Engineer: The target is a DUF4254 domain-containing protein from Nocardia, possibly just one domain of it: MLVQRARPRKPSESSALPSPSALLCALGGQHVQGPVSRWARELTELHRQRREQARDLAELERRRAELVDRIDTWATLQLPSAAPGVRLHDVSLGVMIDRMAAVAEEAFHLLMNDDPGGERMHAAWTRLAELEISYTDLVRAVGDGRRRLPPKRVGPLPAPGTE

The binder is a nanobody that starts as: QVQLVESGGALVQPGGSLRLSCAASGFTSGITVMRWYRQAPGKEREWVAGIVGKGGSTSYEDSVEGRFTISRDDARNTVYLQMNSLKPEDTAVYYCAAIVIRSARDLSEYWGQGTQVTVSS

Predicted starting complex, target first:
Amino acid sequence: MLVQRARPRKPSESSALPSPSALLCALGGQHVQGPVSRWARELTELHRQRREQARDLAELERRRAELVDRIDTWATLQLPSAAPGVRLHDVSLGVMIDRMAAVAEEAFHLLMNDDPGGERMHAAWTRLAELEISYTDLVRAVGDGRRRLPPKRVGPLPAPGTE
Amino acid sequence: QVQLVESGGALVQPGGSLRLSCAASGFTSGITVMRWYRQAPGKEREWVAGIVGKGGSTSYEDSVEGRFTISRDDARNTVYLQMNSLKPEDTAVYYCAAIVIRSARDLSEYWGQGTQVTVSS
Repeated sequence: MLVQRARPRKPSESSALPSPSALLCALGGQHVQGPVSRWARELTELHRQRREQARDLAELERRRAELVDRIDTWATLQLPSAAPGVRLHDVSLGVMIDRMAAVAEEAFHLLMNDDPGGERMHAAWTRLAELEISYTDLVRAVGDGRRRLPPKRVGPLPAPGTE
Repeated sequence: QVQLVESGGALVQPGGSLRLSCAASGFTSGITVMRWYRQAPGKEREWVAGIVGKGGSTSYEDSVEGRFTISRDDARNTVYLQMNSLKPEDTAVYYCAAIVIRSARDLSEYWGQGTQVTVSS
């Protein structure tokens, strides 16, 4: 078989978790290489559309769930399997990135056009920072084989908390 | 070192147009939120418009929406504020501001020196 003839994607871009900085850039709307980063950017755009649209909420939720499921499928297929006794993270990768996307969309929106000294802006950026730290720790733990990810989300996606 | 330099402020007649520029240097990585502010004599500084990243979302204060347009030229690392249908109440010093975001815990704010816009008969 002539698999060697096709140019595969670079392993670091298609088969690895994005770095925390690459993920933050994607969540801020930048085009970053790799499928997880692309889906993260798309999730941020869906959260923006939810904020700005009074209609089509059911369609936006369906597309959000689809993106979360794609991220979880990618994680199952592309990340190394860890031993069964390794600690399972409490949420799937797709749920975690969706949570980060919702918080990032609000944080950038408030930073762009909120009044100075706004408590909502400070709270949103603090919450984003906490999630970024958690993601950083997760990437390291997965890379070290000290943590594994649930293969799919459990239950309905949480509401983003704003309308 | 991040530096912001505004230019393009001038005296114009009501109904006229003006384009302000904010040339940015020292931006190497991360996400940049660029904002325009203005401050009229004796008044508090007010936010006018913002733009996130390259080709990103834009937002405007209500009194300028539809008249002002913020845009970014990525090749020149310059942000513009196109001001149309100018009114005397638009008279102010206009400031460019940038928030450079390297991580959710590493945000730095930078300001230009301002450029004067005067709308008068």

Where does it sit?

Analyst: On a mostly helical, largely hydrophobic patch around target Phe108, Leu111, Met112 and Trp125. Numbering runs sequentially along each chain, without an antibody scheme. Every structure and outcome here is predicted, and none is measured. Each step mutates the template, meaning the best design so far.

Engineer: What does valine in place of Leu107, in the binder's CDR3, do?

Analyst: Predicted binding is much weaker. Leu107 rests against target Leu111 and Trp125, whereas the valine variant cannot be placed reliably on the target. Valine is also hydrophobic, but probably too short to reach them.

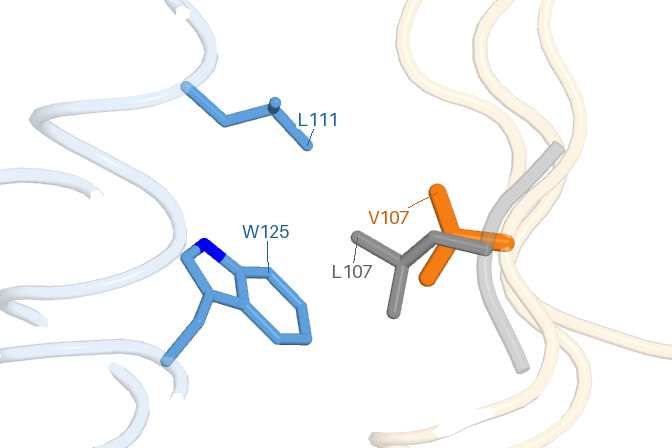
Valine in place of Leu107 near target Leu111 and Trp125, with the old side chain gray, the new one orange and target residues blue. Throughout, dashed lines are the polar contacts of just the one model drawn; the text goes by what most predictions agree on, which may be fewer bonds.

Engineer: And valine in place of Ile31 in CDR1, with alanine in place of Leu107?

Analyst: Predicted affinity falls sharply. Ile31 lies against target Leu24, Cys25 and Phe108, and the variant has no dependable binding geometry. Both mutations remove hydrophobic bulk from the interface, a plausible cause, though their effects cannot be separated.

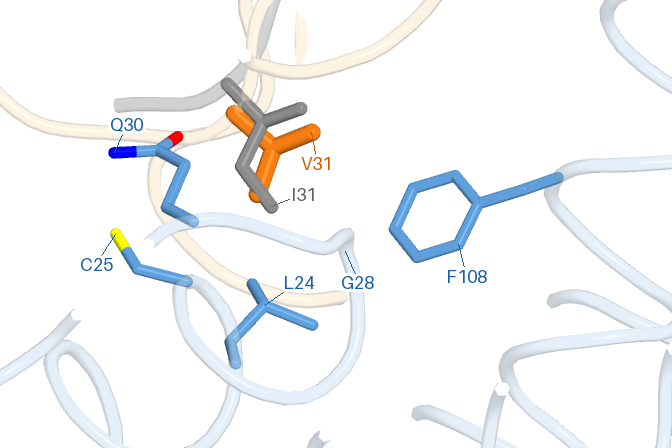
Valine in place of Ile31, with target Leu24, Cys25 and Phe108.

Engineer: What about tryptophan in place of Arg35, in CDR1?

Analyst: That gives far weaker predicted binding. Arg35 hydrogen-bonds to the backbone of target Leu111 and touches target Met112. With tryptophan the arrangement of the complex is uncertain; a rigid ring probably cannot reproduce the reach of arginine's flexible, polar side chain.

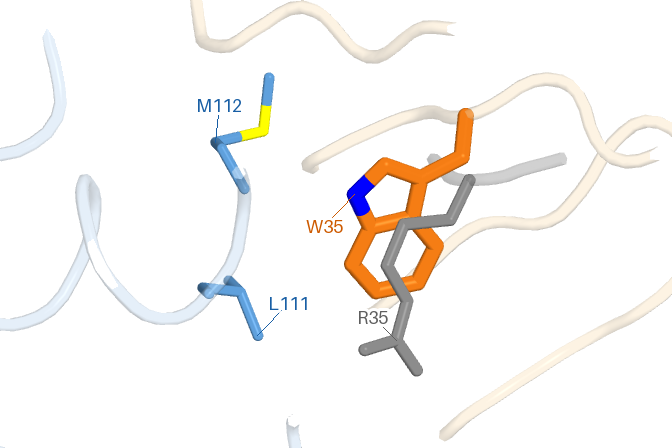
Tryptophan in place of Arg35, with target Leu111 and Met112.

Engineer: In CDR3, how does phenylalanine in place of Ala104 fare with aspartate in place of Arg105?

Analyst: There is a large fall in predicted affinity. Ala104 nestles among target Trp125, Leu128, Ala129 and Glu132, its backbone hydrogen-bonding to that glutamate, while Arg105 meets target Ala129 and Ile133. No trustworthy complex emerges. Crowding by the ring or a negative charge near Glu132 could each contribute.

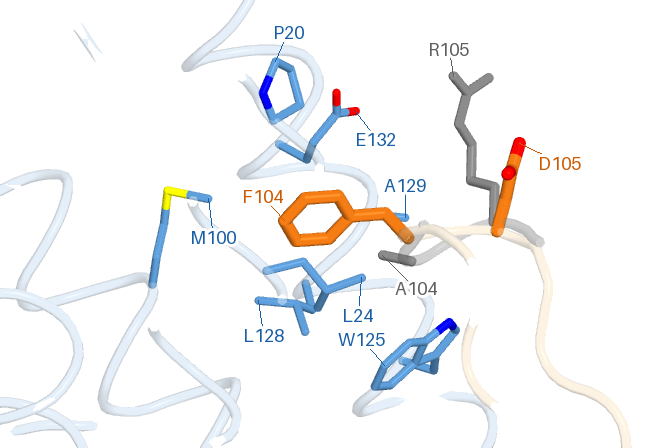
Phenylalanine in place of Ala104 and aspartate in place of Arg105, with target Trp125, Leu128, Ala129 and Glu132.

Engineer: And lysine in place of Ser103, in the same loop?

Analyst: Predicted binding is much weaker. Ser103 only grazes target Leu24 and Glu132, and the variant has no reliable placement, so the contacts do not explain the loss. The loop may need a small residue here.

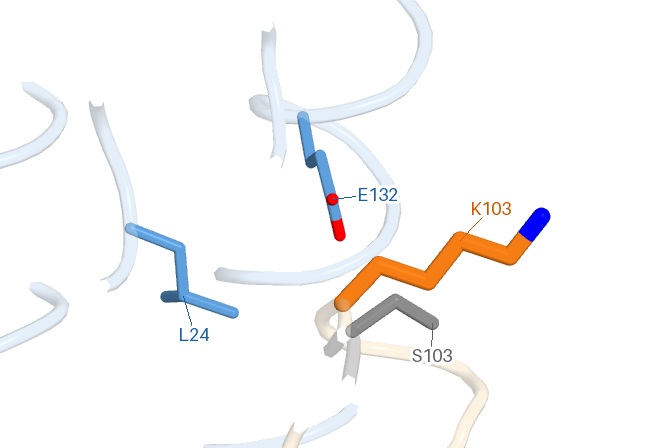
Lysine in place of Ser103, with target Leu24 and Glu132.

Engineer: What happens with isoleucine in place of Val52, in CDR2?

Analyst: Predicted affinity rises, and this becomes the template. Valine touches target Met112; isoleucine keeps that contact and also reaches target Phe108. The extra carbon seems to fill out the hydrophobic packing, although binder Ser59 stops resting against Met112.

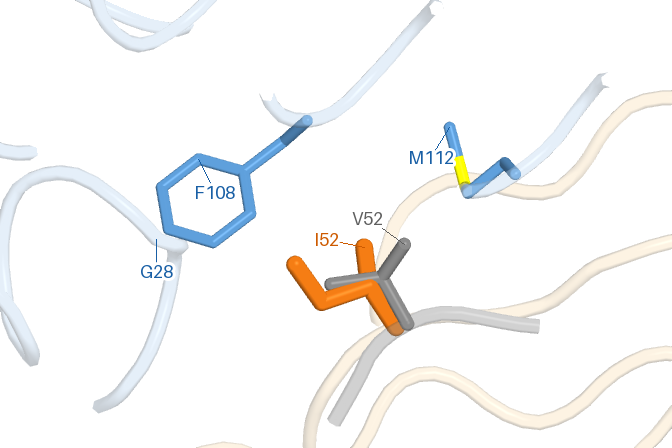
Isoleucine in place of Val52, with target Phe108 and Met112.

Engineer: How about methionine in place of Val33, in CDR1?

Analyst: Predicted binding is weaker. Either side chain meets target Leu111 and Met112. Elsewhere, binder Ile31 gains target Gln30, and binder Ser59 regains packing with Met112 while framework Trp47 loses it. The longer chain may shift its neighbors without finding a new partner itself.

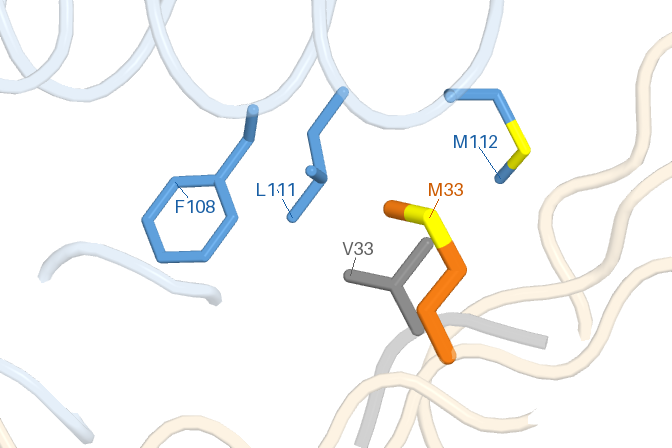
Methionine in place of Val33, with target Phe108, Leu111 and Met112.

Engineer: And tyrosine in place of Ile51, in CDR2?

Analyst: Predicted affinity is essentially unchanged, so the template keeps isoleucine. Both residues merely brush target Met112, which suggests that this side chain contributes little to the interface.

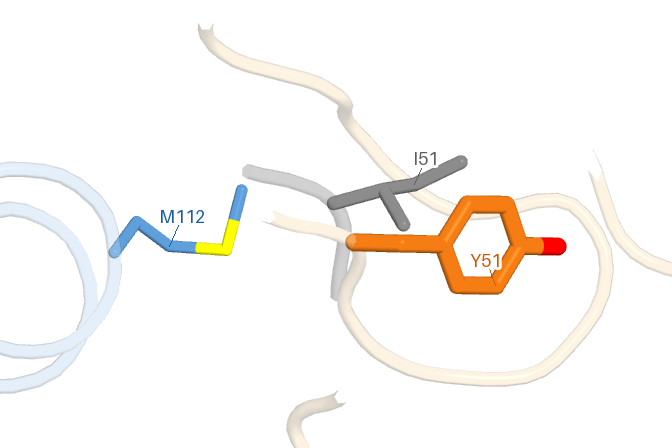
Tyrosine in place of Ile51, with target Met112.

Engineer: What comes of leucine in place of Ile99, in CDR3?

Analyst: Predicted affinity falls. Leucine still touches target Leu111, but binder Val33 loses that residue and binder Ala104 loses its packing against target Glu132, while binder Ser59 regains target Met112. The isomers differ in branching, so shape probably matters to the surrounding fit.

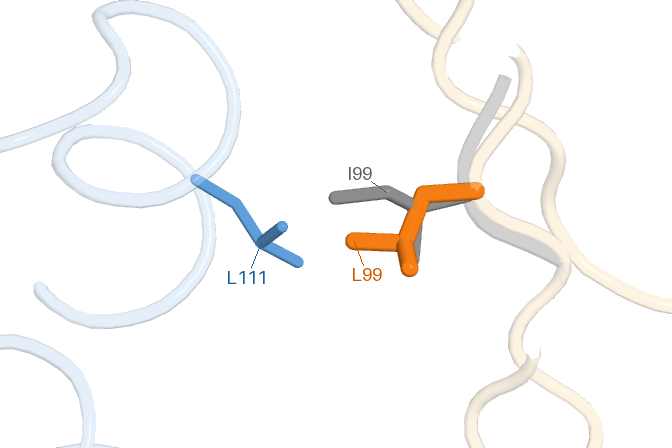
Leucine in place of Ile99, with target Leu111.

Engineer: Back in CDR2, what about tyrosine in place of Ile52?

Analyst: Predicted binding is weaker than the template's. Tyrosine keeps target Phe108 and Met112 and adds Gly28, so the contacts alone do not account for it. A compact aliphatic group may suit this spot better than a large ring with a hydroxyl.

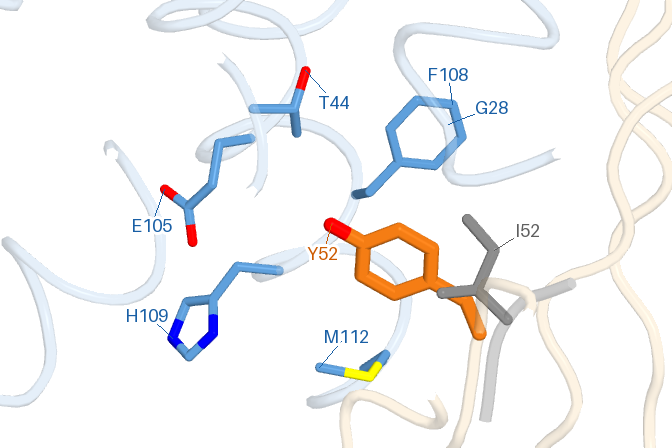
Tyrosine in place of Ile52, with target Gly28, Phe108 and Met112.

Engineer: And tyrosine in place of Ile101, in CDR3?

Analyst: Predicted affinity falls steeply. Ile101 sits against target Phe108, Leu111 and Trp125, at the heart of the hydrophobic patch. The variant finds no convincing position, perhaps because there is no room for the ring.

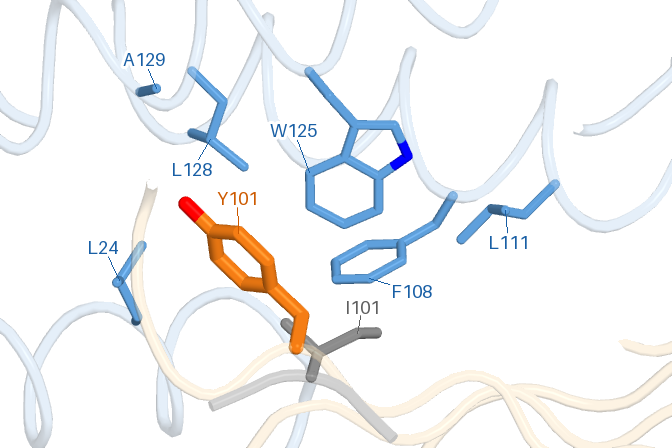
Tyrosine in place of Ile101, with target Phe108, Leu111 and Trp125.

Engineer: This step puts leucine in place of Gly30 and leucine in place of Ile31, both in CDR1. What follows?

Analyst: Predicted binding is stronger, and both mutations enter the template. Leu31 retains target Leu24, Cys25 and Phe108 and extends to Gly28 and Gln30. Binder Leu30, like the glycine, hardly meets target Gln30. The broader packing may help, as may a stiffer loop without glycine, but neither mutation is tested alone.

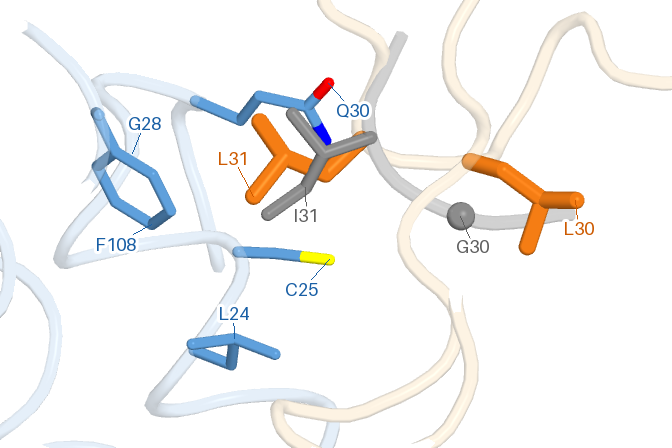
Leucine in place of both Gly30 and Ile31, with target Leu24, Cys25, Gly28, Gln30 and Phe108.

Engineer: What about tryptophan in place of Ile101 together with asparagine in place of Ser103?

Analyst: The pair makes predicted binding far weaker. The template has Ile101 against target Phe108, Leu111 and Trp125, with Ser103 at the fringe, whereas the variant's contacts are too uncertain to describe. Both mutations add bulk to CDR3, and either could disturb its fit.

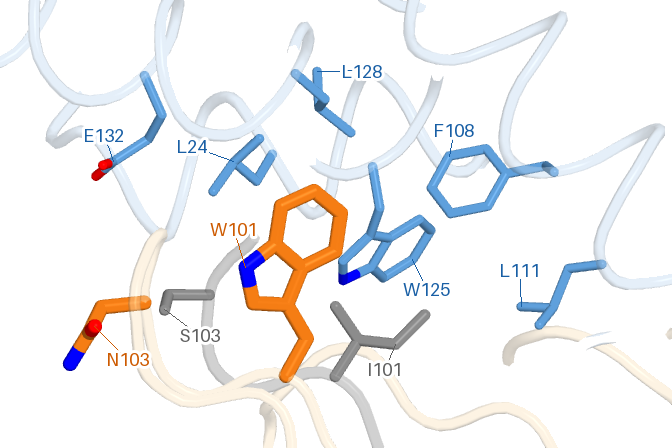
Tryptophan in place of Ile101 and asparagine in place of Ser103, with target Phe108, Leu111, Trp125 and Glu132.

Engineer: And aspartate in place of Lys54, in CDR2?

Analyst: Predicted affinity rises, so the template takes Asp54. Lysine has no lasting contact with the target. Aspartate lies against target Gln30 and hydrogen-bonds to both the backbone and side chain of target His31. A short hydrogen-bond acceptor appears well matched to this polar loop beside the hydrophobic patch.

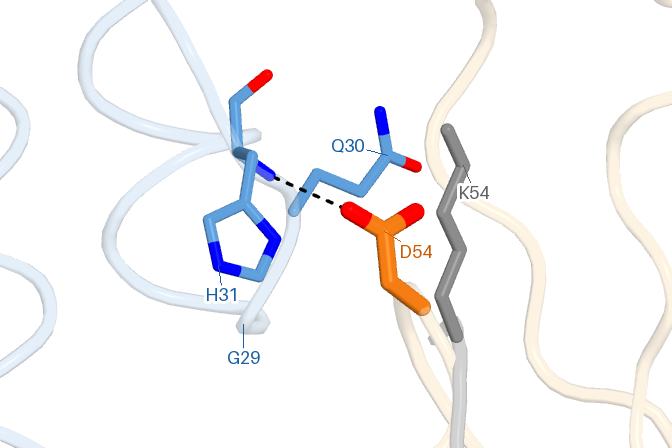
Aspartate in place of Lys54, with target Gly29, Gln30 and His31.

Engineer: How does threonine in place of Ser59, in CDR2, do with phenylalanine in place of Ala104?

Analyst: Predicted binding is weaker. In this template Ser59 touches target Met112 and hydrogen-bonds to Asn113; threonine only skims them. Phe104 keeps target Leu128 and Glu132, trades packing on Trp125 and Ala129 for Leu24 and Met100, and moves its backbone hydrogen bond from Glu132 to Trp125.

The template also holds target Asp114 through a salt bridge and packing from binder Arg35 and a hydrogen bond from framework Tyr37, and these are lost. The interface seems to shift broadly, and either mutation may be responsible.

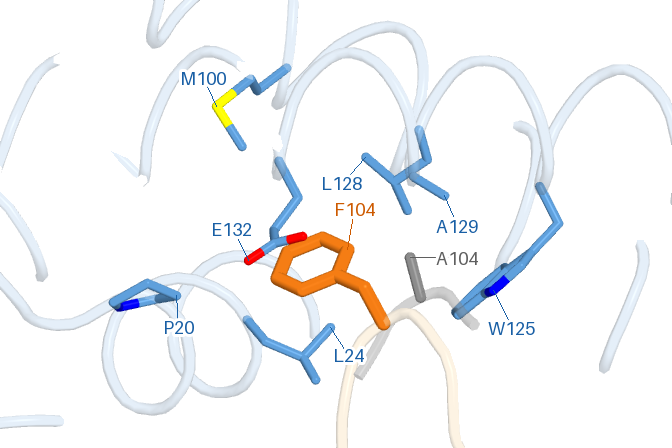
Phenylalanine in place of Ala104, with target Leu24, Met100, Trp125, Leu128 and Glu132.

Engineer: What does tyrosine in place of Leu31 do in CDR1?

Analyst: It brings a steep fall in predicted affinity. Tyrosine keeps target Cys25, Gly28, Gln30 and Phe108 but loses Leu24. Packing also disappears between binder Ile101 and target Leu111, and between binder Arg35 and target Asp114. The ring may wedge the surfaces apart.

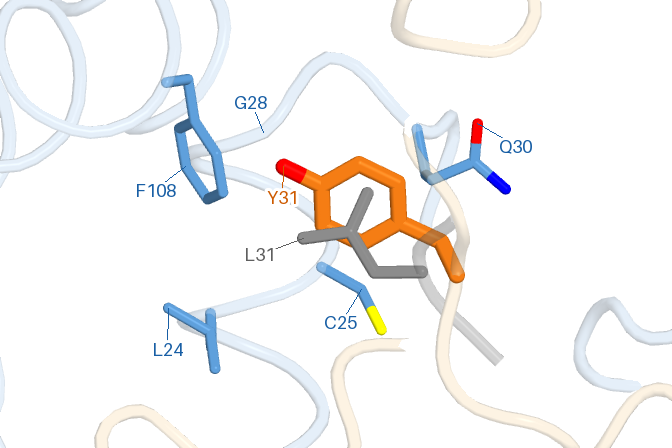
Tyrosine in place of Leu31, with target Leu24, Cys25, Gly28, Gln30 and Phe108.

Engineer: And glycine in place of Arg35, with glutamine in place of Gly50 in CDR2?

Analyst: Predicted affinity falls. Glycine gives up arginine's hydrogen bond to the target Leu111 backbone and its salt bridge with target Asp114. Binder Tyr37 also loses Asp114, and binder Leu31 loses target Leu24. Gln50 settles against target Met112, which Gly50 scarcely reaches, and binder Ser59 gains a hydrogen bond to that methionine's backbone. Those gains apparently do not cover the losses, though the two mutations cannot be judged separately.

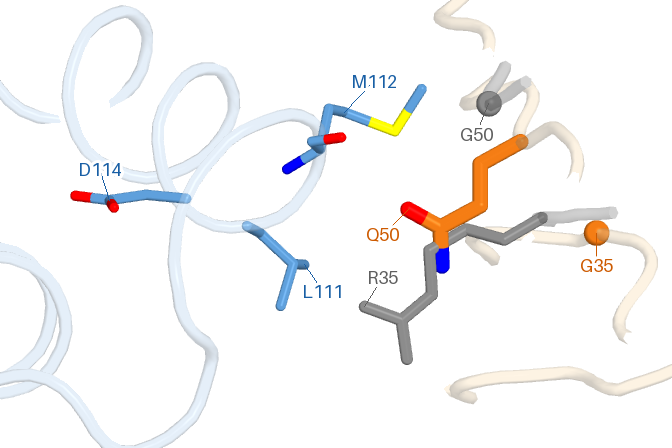
Glycine in place of Arg35 and glutamine in place of Gly50, with target Leu111, Met112 and Asp114.

Engineer: Which design is best overall?

Analyst: The one carrying leucine in place of both Gly30 and Ile31, isoleucine in place of Val52 and aspartate in place of Lys54. Its predicted binding is far stronger than the starting design's, and its interface is modelled with confidence. Its sequence is: QVQLVESGGALVQPGGSLRLSCAASGFTSLLTVMRWYRQAPGKEREWVAGIIGDGGSTSYEDSVEGRFTISRDDARNTVYLQMNSLKPEDTAVYYCAAIVIRSARDLSEYWGQGTQVTVSS

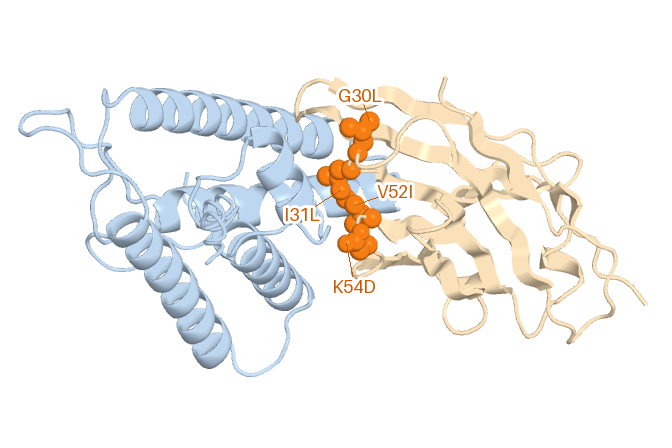
The whole final complex, with the target pale blue, the binder pale orange and side chains that differ from the start as orange spheres.

Engineer: So what does this target want from a binder?

Analyst: The predictions favor branched aliphatic side chains of closely matched size. Binder Leu31, Val33, Ile52, Ile99, Ile101 and Leu107 together cover target Leu24, Phe108, Leu111, Met112 and Trp125. Small Ala104, with Arg105 beside it, fits along the target helix from Trp125 to Ile133.

Around that core, they favor polar partners: binder Asp54 for target His31, binder Ser59 for target Asn113, and binder Arg35 and Tyr37 for target Asp114. Arg35 and framework Trp47 also hydrogen-bond to the target backbone at Leu111 and Met112, respectively.

They disfavor the aromatic replacements tried at binder positions 31, 35, 52 and 101, a shorter side chain at 107, lysine at 103, and even methionine at 33 or leucine at 99. Phenylalanine at 104 is suspect too, although it appears only alongside other mutations. Stronger predicted binding comes with modest changes to hydrophobic shape and with new hydrogen bonds at the rim.